Tuning an antibody against a DUF992 domain-containing protein

The target is a DUF992 domain-containing protein from Betaproteobacteria: MTSTLGLSVNALLISVEDDEGGAAVIEIGGIEVTVMDCLGYGTSKQPYPKVGAVFEARFTCLFDDGTPTDWLTVFGGNPQQQQRLEPTGIWSYRAYGKLVSGSNPDDGLLADCGGPLIPLPIDVNGGENIGSFVAFNIMRLSVWRA

The starting antibody Fv, with its heavy (HC) and light (LC) chains each numbered sequentially: VH: QVQLVQSGAEVKKPGSSVKVSCKASGGTFRFGPFSWVRQAPGQGLEWMGWIDPFDGKTNYAQKFQGRVIITADESSNTAYMELNSLKSEDTAVYYCAKGDEEDAAKYGYEYYYGLSIWGQGTMVTVSS VL: DIVLTQTPLSLPVSLGDQASISCRSSQSLLGSFGINALHWYLQKPGQSPKLLIYKASKRASGVPDRFSGSGSGTDFTLKISRVEAEDLGVYFCSQDTYSSPSTFGAGTKLELK

In silico complex, binder last:
Amino acid sequence: MTSTLGLSVNALLISVEDDEGGAAVIEIGGIEVTVMDCLGYGTSKQPYPKVGAVFEARFTCLFDDGTPTDWLTVFGGNPQQQQRLEPTGIWSYRAYGKLVSGSNPDDGLLADCGGPLIPLPIDVNGGENIGSFVAFNIMRLSVWRA
Amino acid sequence: QVQLVQSGAEVKKPGSSVKVSCKASGGTFRFGPFSWVRQAPGQGLEWMGWIDPFDGKTNYAQKFQGRVIITADESSNTAYMELNSLKSEDTAVYYCAKGDEEDAAKYGYEYYYGLSIWGQGTMVTVSS
Amino acid sequence: DIVLTQTPLSLPVSLGDQASISCRSSQSLLGSFGINALHWYLQKPGQSPKLLIYKASKRASGVPDRFSGSGSGTDFTLKISRVEAEDLGVYFCSQDTYSSPSTFGAGTKLELK
Repeated sequence: MTSTLGLSVNALLISVEDDEGGAAVIEIGGIEVTVMDCLGYGTSKQPYPKVGAVFEARFTCLFDDGTPTDWLTVFGGNPQQQQRLEPTGIWSYRAYGKLVSGSNPDDGLLADCGGPLIPLPIDVNGGENIGSFVAFNIMRLSVWRA
Repeated sequence: QVQLVQSGAEVKKPGSSVKVSCKASGGTFRFGPFSWVRQAPGQGLEWMGWIDPFDGKTNYAQKFQGRVIITADESSNTAYMELNSLKSEDTAVYYCAKGDEEDAAKYGYEYYYGLSIWGQGTMVTVSS
Repeated sequence: DIVLTQTPLSLPVSLGDQASISCRSSQSLLGSFGINALHWYLQKPGQSPKLLIYKASKRASGVPDRFSGSGSGTDFTLKISRVEAEDLGVYFCSQDTYSSPSTFGAGTKLELK
């Protein structure tokens, strides 16, 4: 495990858009994922990765447009116990994941979505939910250099 | 550390407009919304609106809808708040504020986590 | 718009007292994954507001552990276990649910008796 909150995964940088606010395509475990490119931001001193290079990646999410999430549908939405991201837009997904522990249970849980580790803000009963399968929407998935 | 530096104080006449700038330093301009909050003398805080500089999406408080324009210029790392048709009750300190990118990266979420970075405020006085 | 009602509006204390400030929302502030989108700020005279508590109960960086937040949905509380002189000022609750404009409570002035 790498950090106290945002666990990183190794990702291959496949492509980036030239425009500000563009998309990047990364590969994790052989699966391509399109994300909002935040690789030049944050307090990491690591240089912007070259296309074709492997780098440590962290993710942030905008989960919804402010409509309250029905907590029960998150846990009930993955009866087939899938771990994947299903595209619903350029960097938007229906995510299917297995809850795993982060570095500190009080800081939330991660959803393992078949490679990408998606941080979830589940503060109450987080430990009781480890190993559960969930499904949820991601409106915007962003990538950072860890 | 991210810092927000605002333009200087202004004195305006009723019916005119004001445009306050907020320059970010420390590399956080593209991540997370810039919010504008004002405070009339002796009064509480009043949220005006925000802009997400990544895609230009804005959200305005209903009270200011039609009078406020919030913009962002990524080439200069500067957000702007323009308030039109000024009245004496618009006399206030105007703040820009945003969440710290380190907090967003730490918690994985772009919104809903409070305003930890504040500009120094810009006093706008509207008087005849 | 979501209305936040703070009580009391003025809270006179002696140093070392416990202080408690209430914030009640006109609508539930539960958002994605059970996040309460309610935050607490302290503003000292002549200063910009300072974030104390985010997501109802989490202390911002550098905030002493004598500050605690609690509550969910519509009813929230900020507590100070032992008031110090540096804690005096005006406390605001705030909400930032994405679907509605953000709002602030009217403020609670914490002041010496």

All structures and effects on binding described here are computed predictions, not laboratory measurements.

Q: Is HC p.Phe54Asp a predicted improvement over the starting design, the first parent?

A: No, it is a step backward, and the parent stays. In CDR-H2, Phe54 rests against target Gly21 and Met36. With aspartate, the antibody cannot be placed reliably on the target. Trading a nonpolar ring for a small charged group may remove support that this parent needs.

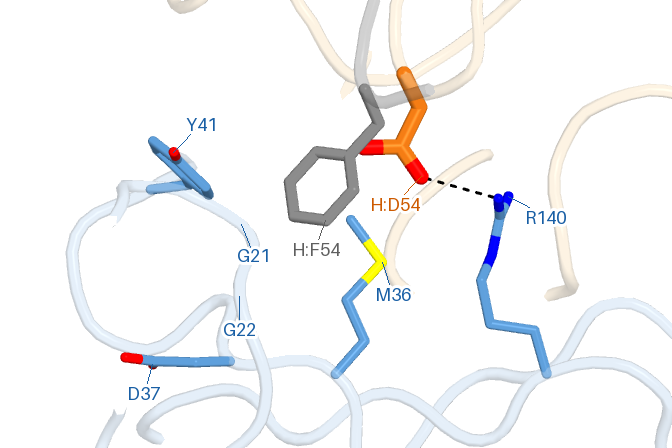
HC p.Phe54Asp, with the old side chain in gray, the new one in orange, and target residues including Gly21, Met36 and Arg140 in blue. The close-ups each come from a single predicted structure, whose polar contacts are dashed; the description keeps to bonds found in a majority of the models.

Q: Could LC p.Thr97Ser strengthen binding?

A: Yes, a boost is predicted, and this variant becomes the parent. Neither residue at this CDR-L3 position holds a steady contact with the target here, although LC Ser32 now meets target Thr69. Removing a methyl group may let neighboring loops settle differently, but the contacts offer no direct explanation.

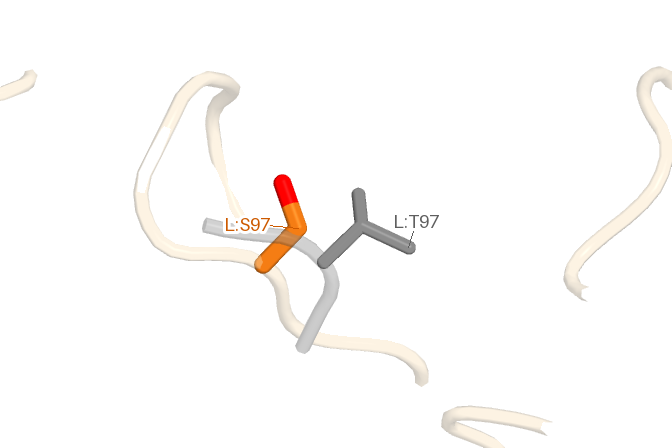
LC p.Thr97Ser, with no target residue near enough to be shown.

Q: What does LC p.Ser99Leu do to the modelled interaction?

A: It loosens it greatly, so serine stays. Ser99 in CDR-L3 lies against target Gly66, and the leucine variant has no dependable binding position. Touching a glycine means approaching the target's backbone closely, which probably leaves little room for a large branched side chain.

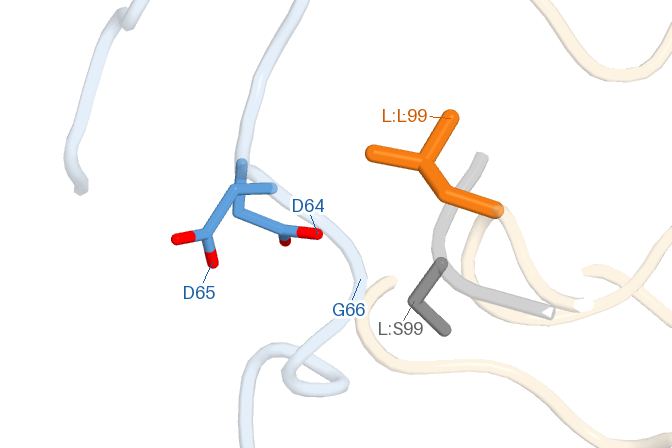
LC p.Ser99Leu overlaid on the parent's pose, beside target Asp64, Asp65 and Gly66.

Q: Which way does predicted affinity move with LC p.Tyr98Asn?

A: Sharply downward, and the mutation is dropped. Tyr98, also in CDR-L3, contacts target Leu62 and Asp65. With asparagine, the arrangement of the complex becomes uncertain. A short amide probably cannot cover the surface that the aromatic ring spans.

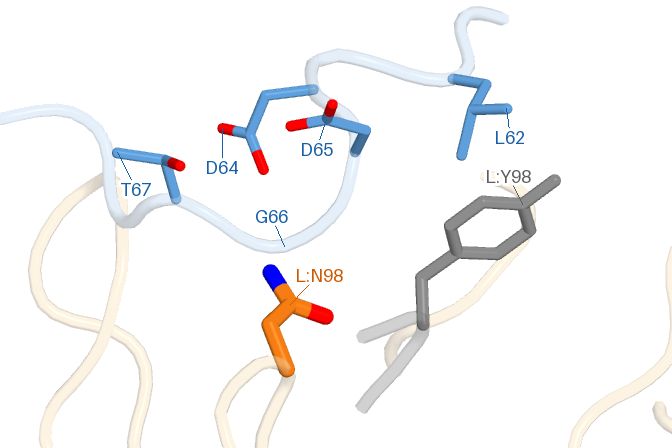
LC p.Tyr98Asn overlaid on the parent's pose, near target Leu62, Asp64 and Asp65.

Q: Should I expect HC p.Ala105Ile to boost binding?

A: Yes, expect a boost, and this variant is the new parent. Ala105 in CDR-H3 only grazes target Arg58 and Thr60, whereas isoleucine reaches target Trp144. The added hydrophobic contact seems to outweigh two losses: the hydrogen bond from HC Glu110 to target Ser142, and the contact of LC Tyr98 with target Asp65.

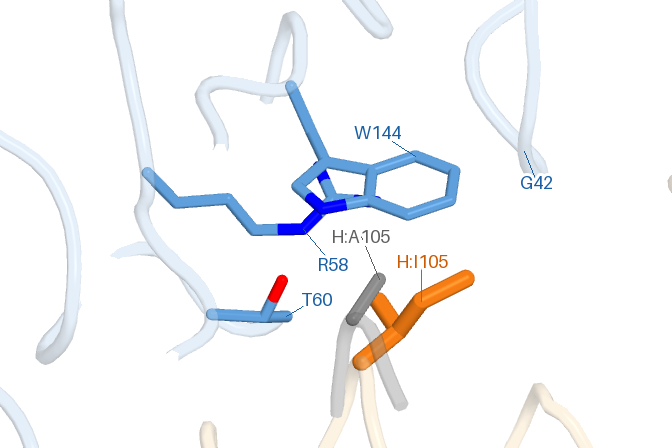
HC p.Ala105Ile among target Arg58, Thr60 and Trp144.

Q: Is HC p.Glu110Trp a gain, a loss or neutral for predicted binding?

A: A loss, so the parent is unchanged. Glu110 in CDR-H3 lies along target Cys61 and Leu62, pairs its backbone with that of Cys61, and forms a salt bridge with target Arg140. Tryptophan merely brushes Arg140, and HC Gly108 also loses its backbone hydrogen bond to Cys61.

New contacts link HC Phe31 to target Tyr41, HC Lys106 to target Asp107, and HC Tyr111 to the backbone of target Phe63. They apparently cannot make up for losing both the backbone pairing and the Arg140 salt bridge.

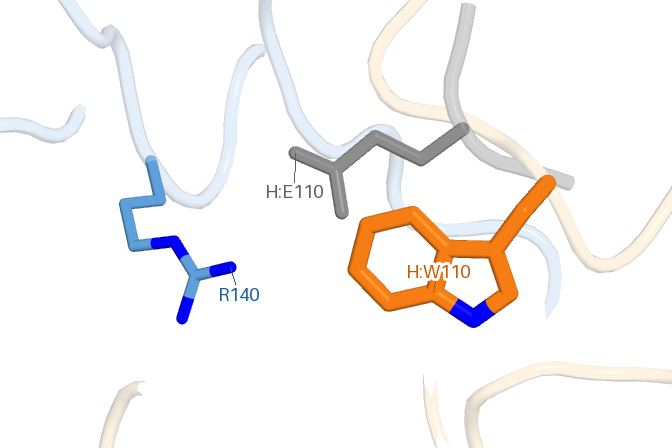
HC p.Glu110Trp beside target Arg140, with the parent overlaid on the variant's pose.

Q: Is HC p.Glu110Trp/p.Tyr111Asn a predicted improvement over the parent?

A: Yes, an improvement, and both mutations carry forward. Trp110 gives up glutamate's salt bridge but keeps the backbone pairing with target Cys61. It lies across target Thr60, Cys61 and Leu62 and hydrogen bonds to Thr60. Where Tyr111 has no stable contact, Asn111 touches target Phe63 and hydrogen bonds to its backbone. HC Tyr112 also reaches target Pro121, and HC Phe31 gains a contact with target Tyr41 as HC Thr28 loses one.

Comparison with the previous trial shows that Asn111 helps when Trp110 is present, perhaps by letting the loop lie along the target strand. Its effect alone is untested.

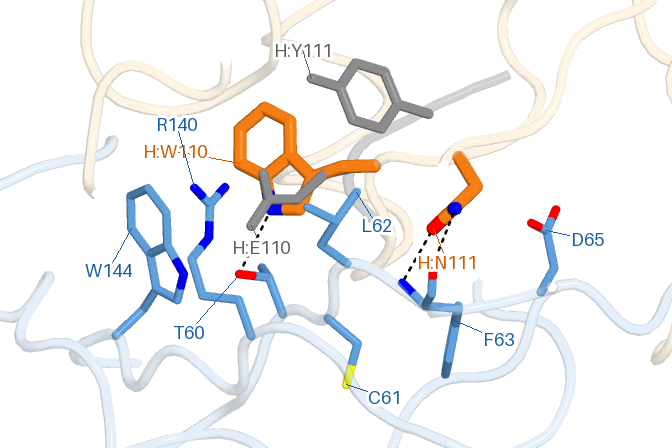
HC p.Glu110Trp/p.Tyr111Asn with target Thr60, Cys61, Leu62, Phe63 and Arg140.

Q: Could HC p.Arg30Lys strengthen binding?

A: No, predicted binding stays level, and arginine is kept. Arg30 in CDR-H1 leans on target Tyr41 and hydrogen bonds to it. Lysine still touches that ring but bonds to the backbone of target Glu20 instead. The two long, positive side chains appear to serve about equally well.

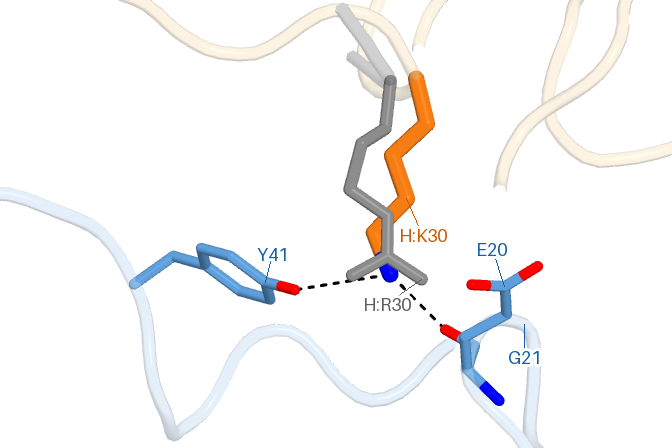
HC p.Arg30Lys near target Glu20, Gly21 and Tyr41.

Q: What does HC p.Phe54Asp do to the modelled interaction in the current parent?

A: Nothing notable; the interaction holds, and Phe54 remains. Both side chains touch target Met36, and aspartate adds a salt bridge with target Arg140. The same mutation hurts in the first trial, so its cost depends on context. The mutations adopted since then may hold the antibody well enough for a charge pair to substitute for the ring.

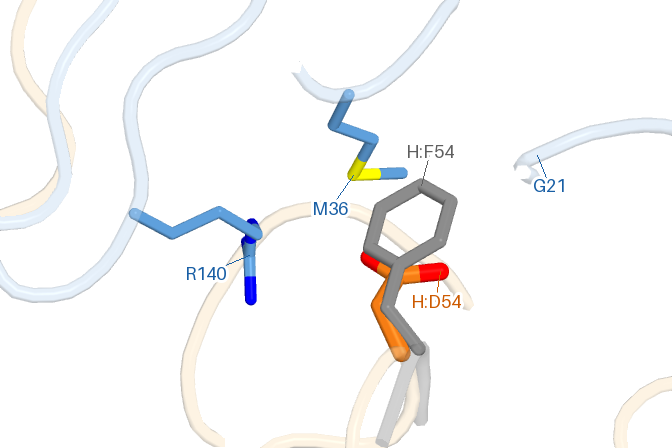
HC p.Phe54Asp with target Gly21, Met36 and Arg140.

Q: Which way does predicted affinity move with HC p.Gly108Glu/p.Asn111Pro?

A: Steeply downward, and neither mutation is kept. Glu108 touches target Thr60 and forms a salt bridge with target Arg140, but glycine's backbone bond to target Cys61 is gone. Pro111 loses asparagine's hold on target Phe63. Hydrogen bonds from HC Lys106 to target Arg58 and from HC Trp110 to Thr60 also vanish, while HC Tyr109 trades target Leu120 for Cys61 and the backbone of Pro119.

Removing a flexible glycine and adding a rigid proline could each distort CDR-H3, so neither can be blamed alone.

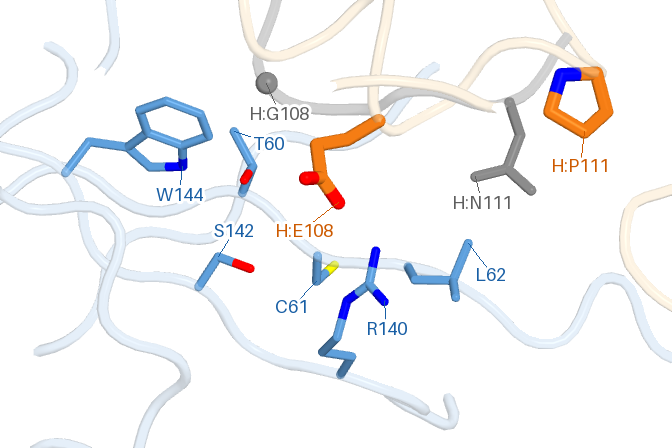
HC p.Gly108Glu/p.Asn111Pro near target Thr60, Cys61 and Arg140, with the parent overlaid on the variant's pose.

Q: Should I expect HC p.Tyr107Trp to boost binding?

A: No, expect little change, and tyrosine stays. At this CDR-H3 position, either ring only skims target Asp106, Asp107 and Pro119, so the larger one seems to find nothing extra to grip. A hydrogen bond that LC Ser97 makes to target Asp65 in this parent disappears without evident cost.

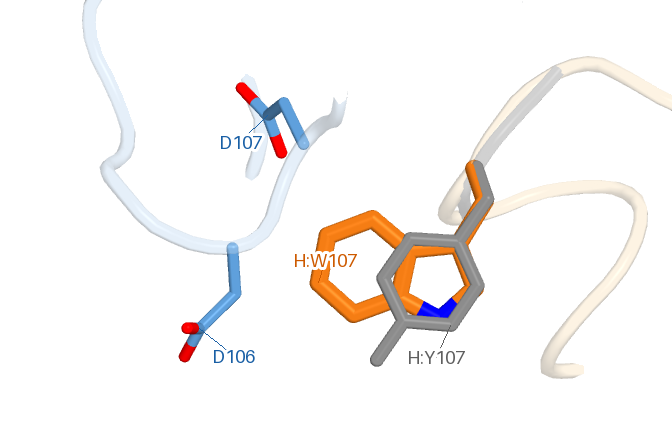
HC p.Tyr107Trp beside target Asp106 and Asp107.

Q: Is LC p.Ser32Ile a gain, a loss or neutral for predicted binding?

A: Neutral, so the parent stands. Ser32 in CDR-L1 hydrogen bonds to target Thr69, while isoleucine instead nestles against target Asp65 and Val74. LC Ser99 also picks up hydrogen bonds to target Asp65 and Gly66. The gains and the loss appear to balance.

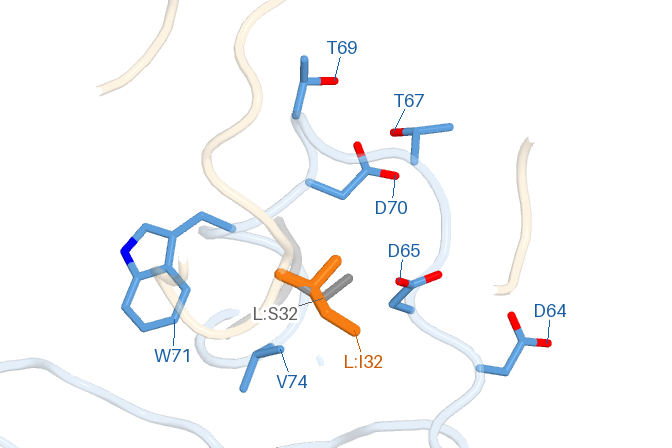
LC p.Ser32Ile among target Asp65, Thr69, Trp71 and Val74.

Q: Is HC p.Asn111Met a predicted improvement over the parent?

A: No, it is a step backward, and asparagine is retained. Methionine loses the hydrogen bond to the backbone of target Phe63 and makes only glancing contact with Phe63 and Asp65. HC Tyr112 and LC Ser97 each lose an interaction with Asp65 too. New contacts from HC Pro33 and Asp52 to target Leu62, and from HC Trp50 to target Met139, do not compensate. This site seems to suit a compact polar group that can bond to the target's backbone.

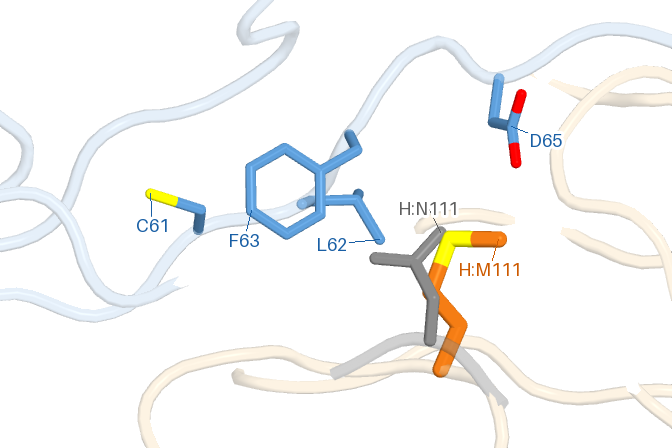
HC p.Asn111Met with target Cys61, Leu62, Phe63 and Asp65.

Q: Could HC p.Tyr112Arg strengthen binding?

A: No, it is predicted to weaken binding greatly and is discarded. Tyr112 in CDR-H3 touches target Asp65 and Pro121 and hydrogen bonds to the aspartate. Arginine might seem a natural partner for that acid, yet no reliable complex emerges. Positive charge apparently cannot replace the shape and packing of the ring.

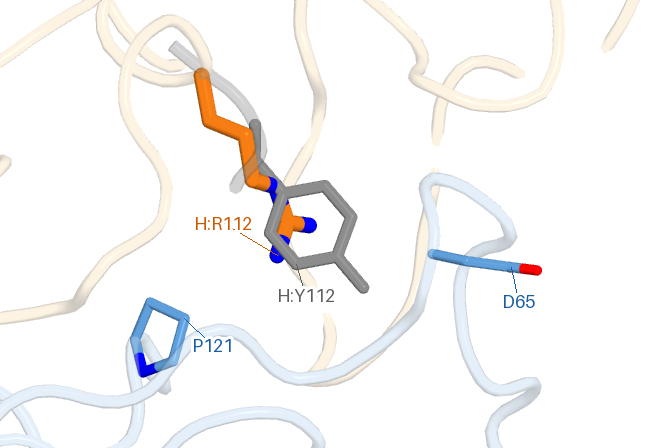
HC p.Tyr112Arg beside target Asp65 and Pro121.

Q: What does HC p.Lys57Tyr/LC p.Phe33Met do to the modelled interaction?

A: It loosens it severely, and the parent stays. HC Lys57 in CDR-H2 has only a faint contact with target Met139, and tyrosine makes no lasting one. LC Phe33 in CDR-L1 sits in a hydrophobic patch of target Phe63, Leu120, Pro121, Ile122 and Phe136, and methionine reaches all but Ile122. A flexible chain may fill this patch less well than a ring, but the modest contact changes do not fully explain the drop, and neither mutation is tested alone.

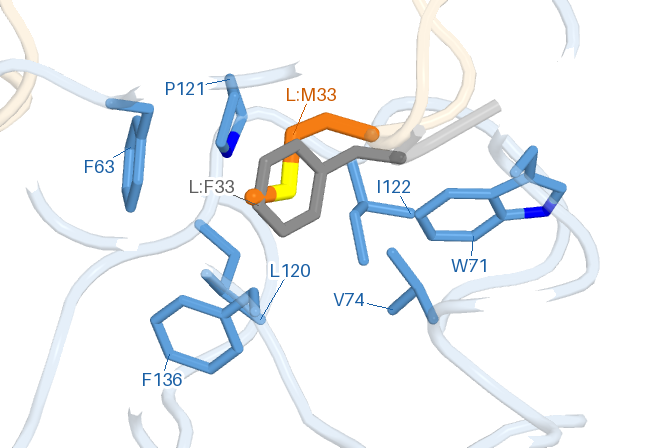
LC p.Phe33Met among target Phe63, Leu120, Pro121, Ile122 and Phe136.

Q: Which way does predicted affinity move with HC p.Tyr112Gly?

A: Far downward, so Tyr112 stays. Glycine has no side chain to span target Asp65 and Pro121, and the antibody's placement becomes uncertain. Together with the arginine result, this suggests that the site depends on tyrosine's ring, its hydroxyl or both.

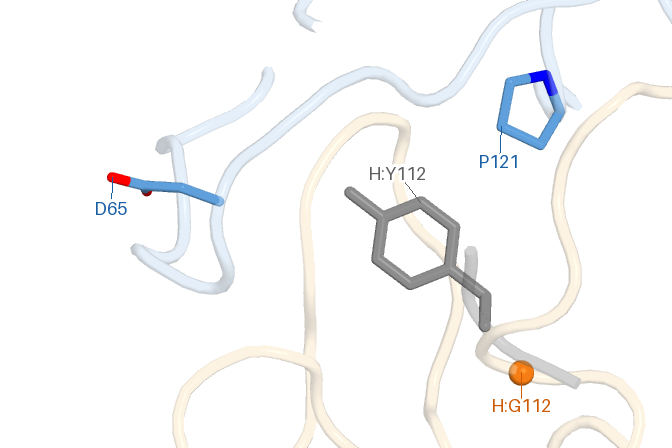
HC p.Tyr112Gly near target Asp65 and Pro121.

Q: Should I expect HC p.Trp110Phe to boost binding?

A: No, expect about the same, and tryptophan is kept. Phenylalanine preserves the backbone pairing with target Cys61 but loses the hydrogen bond to target Thr60 and the packing along Thr60 to Leu62. That these losses cost so little suggests that backbone alignment matters more here than which ring is present.

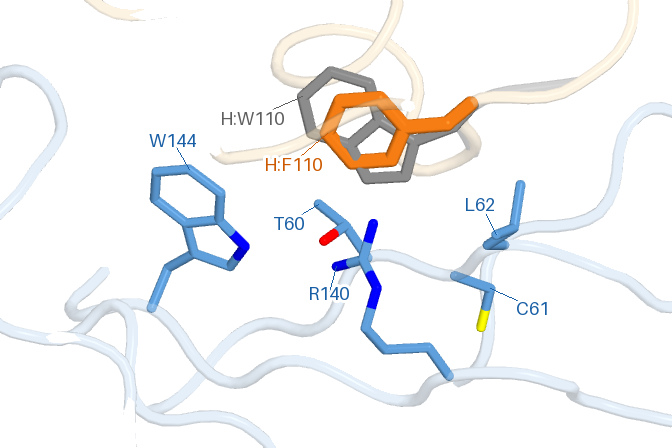
HC p.Trp110Phe with target Thr60, Cys61, Leu62, Arg140 and Trp144.

The best design overall comes from the seventh trial and carries HC p.Ala105Ile/p.Glu110Trp/p.Tyr111Asn with LC p.Thr97Ser. It is predicted to bind far better than the starting antibody.

Its sequence is: VH: QVQLVQSGAEVKKPGSSVKVSCKASGGTFRFGPFSWVRQAPGQGLEWMGWIDPFDGKTNYAQKFQGRVIITADESSNTAYMELNSLKSEDTAVYYCAKGDEEDAIKYGYWNYYGLSIWGQGTMVTVSS VL: DIVLTQTPLSLPVSLGDQASISCRSSQSLLGSFGINALHWYLQKPGQSPKLLIYKASKRASGVPDRFSGSGSGTDFTLKISRVEAEDLGVYFCSQDSYSSPSTFGAGTKLELK

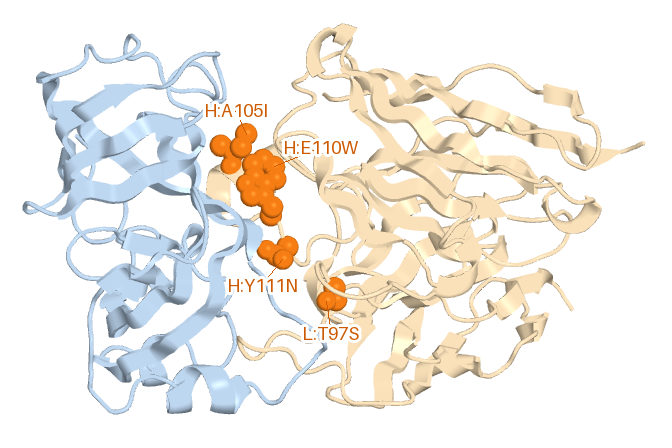
The whole final complex, with the target in pale blue, the antibody in pale orange, and side chains that differ from the start as orange spheres.

The predictions favor a CDR-H3 that runs along the target strand from Arg58 to Phe63, with the backbones of HC Gly108 and HC position 110 bonded to target Cys61. Tryptophan or phenylalanine suits position 110 when the small, polar HC Asn111 follows it, and hydrophobic HC Ile105 extends the interface to target Trp144.

They also favor tyrosine at HC 112, against target Asp65 and Pro121, and at LC 98, against target Leu62, with small serines at LC 97 and 99. HC Tyr109 and LC Phe33 cover the hydrophobic patch around target Phe63, Leu120 and Pro121, and HC Asp52 pairs with target Arg140, though no trial isolates these residues. HC 30, HC 107 and LC 32 tolerate the replacements tried, as does HC 54 in the improved design.

The changes to avoid are removing either key tyrosine, adding bulk at LC 99, placing a large residue at HC 111 beside Trp110, and gaining a salt bridge at the expense of the backbone pairing with the target strand.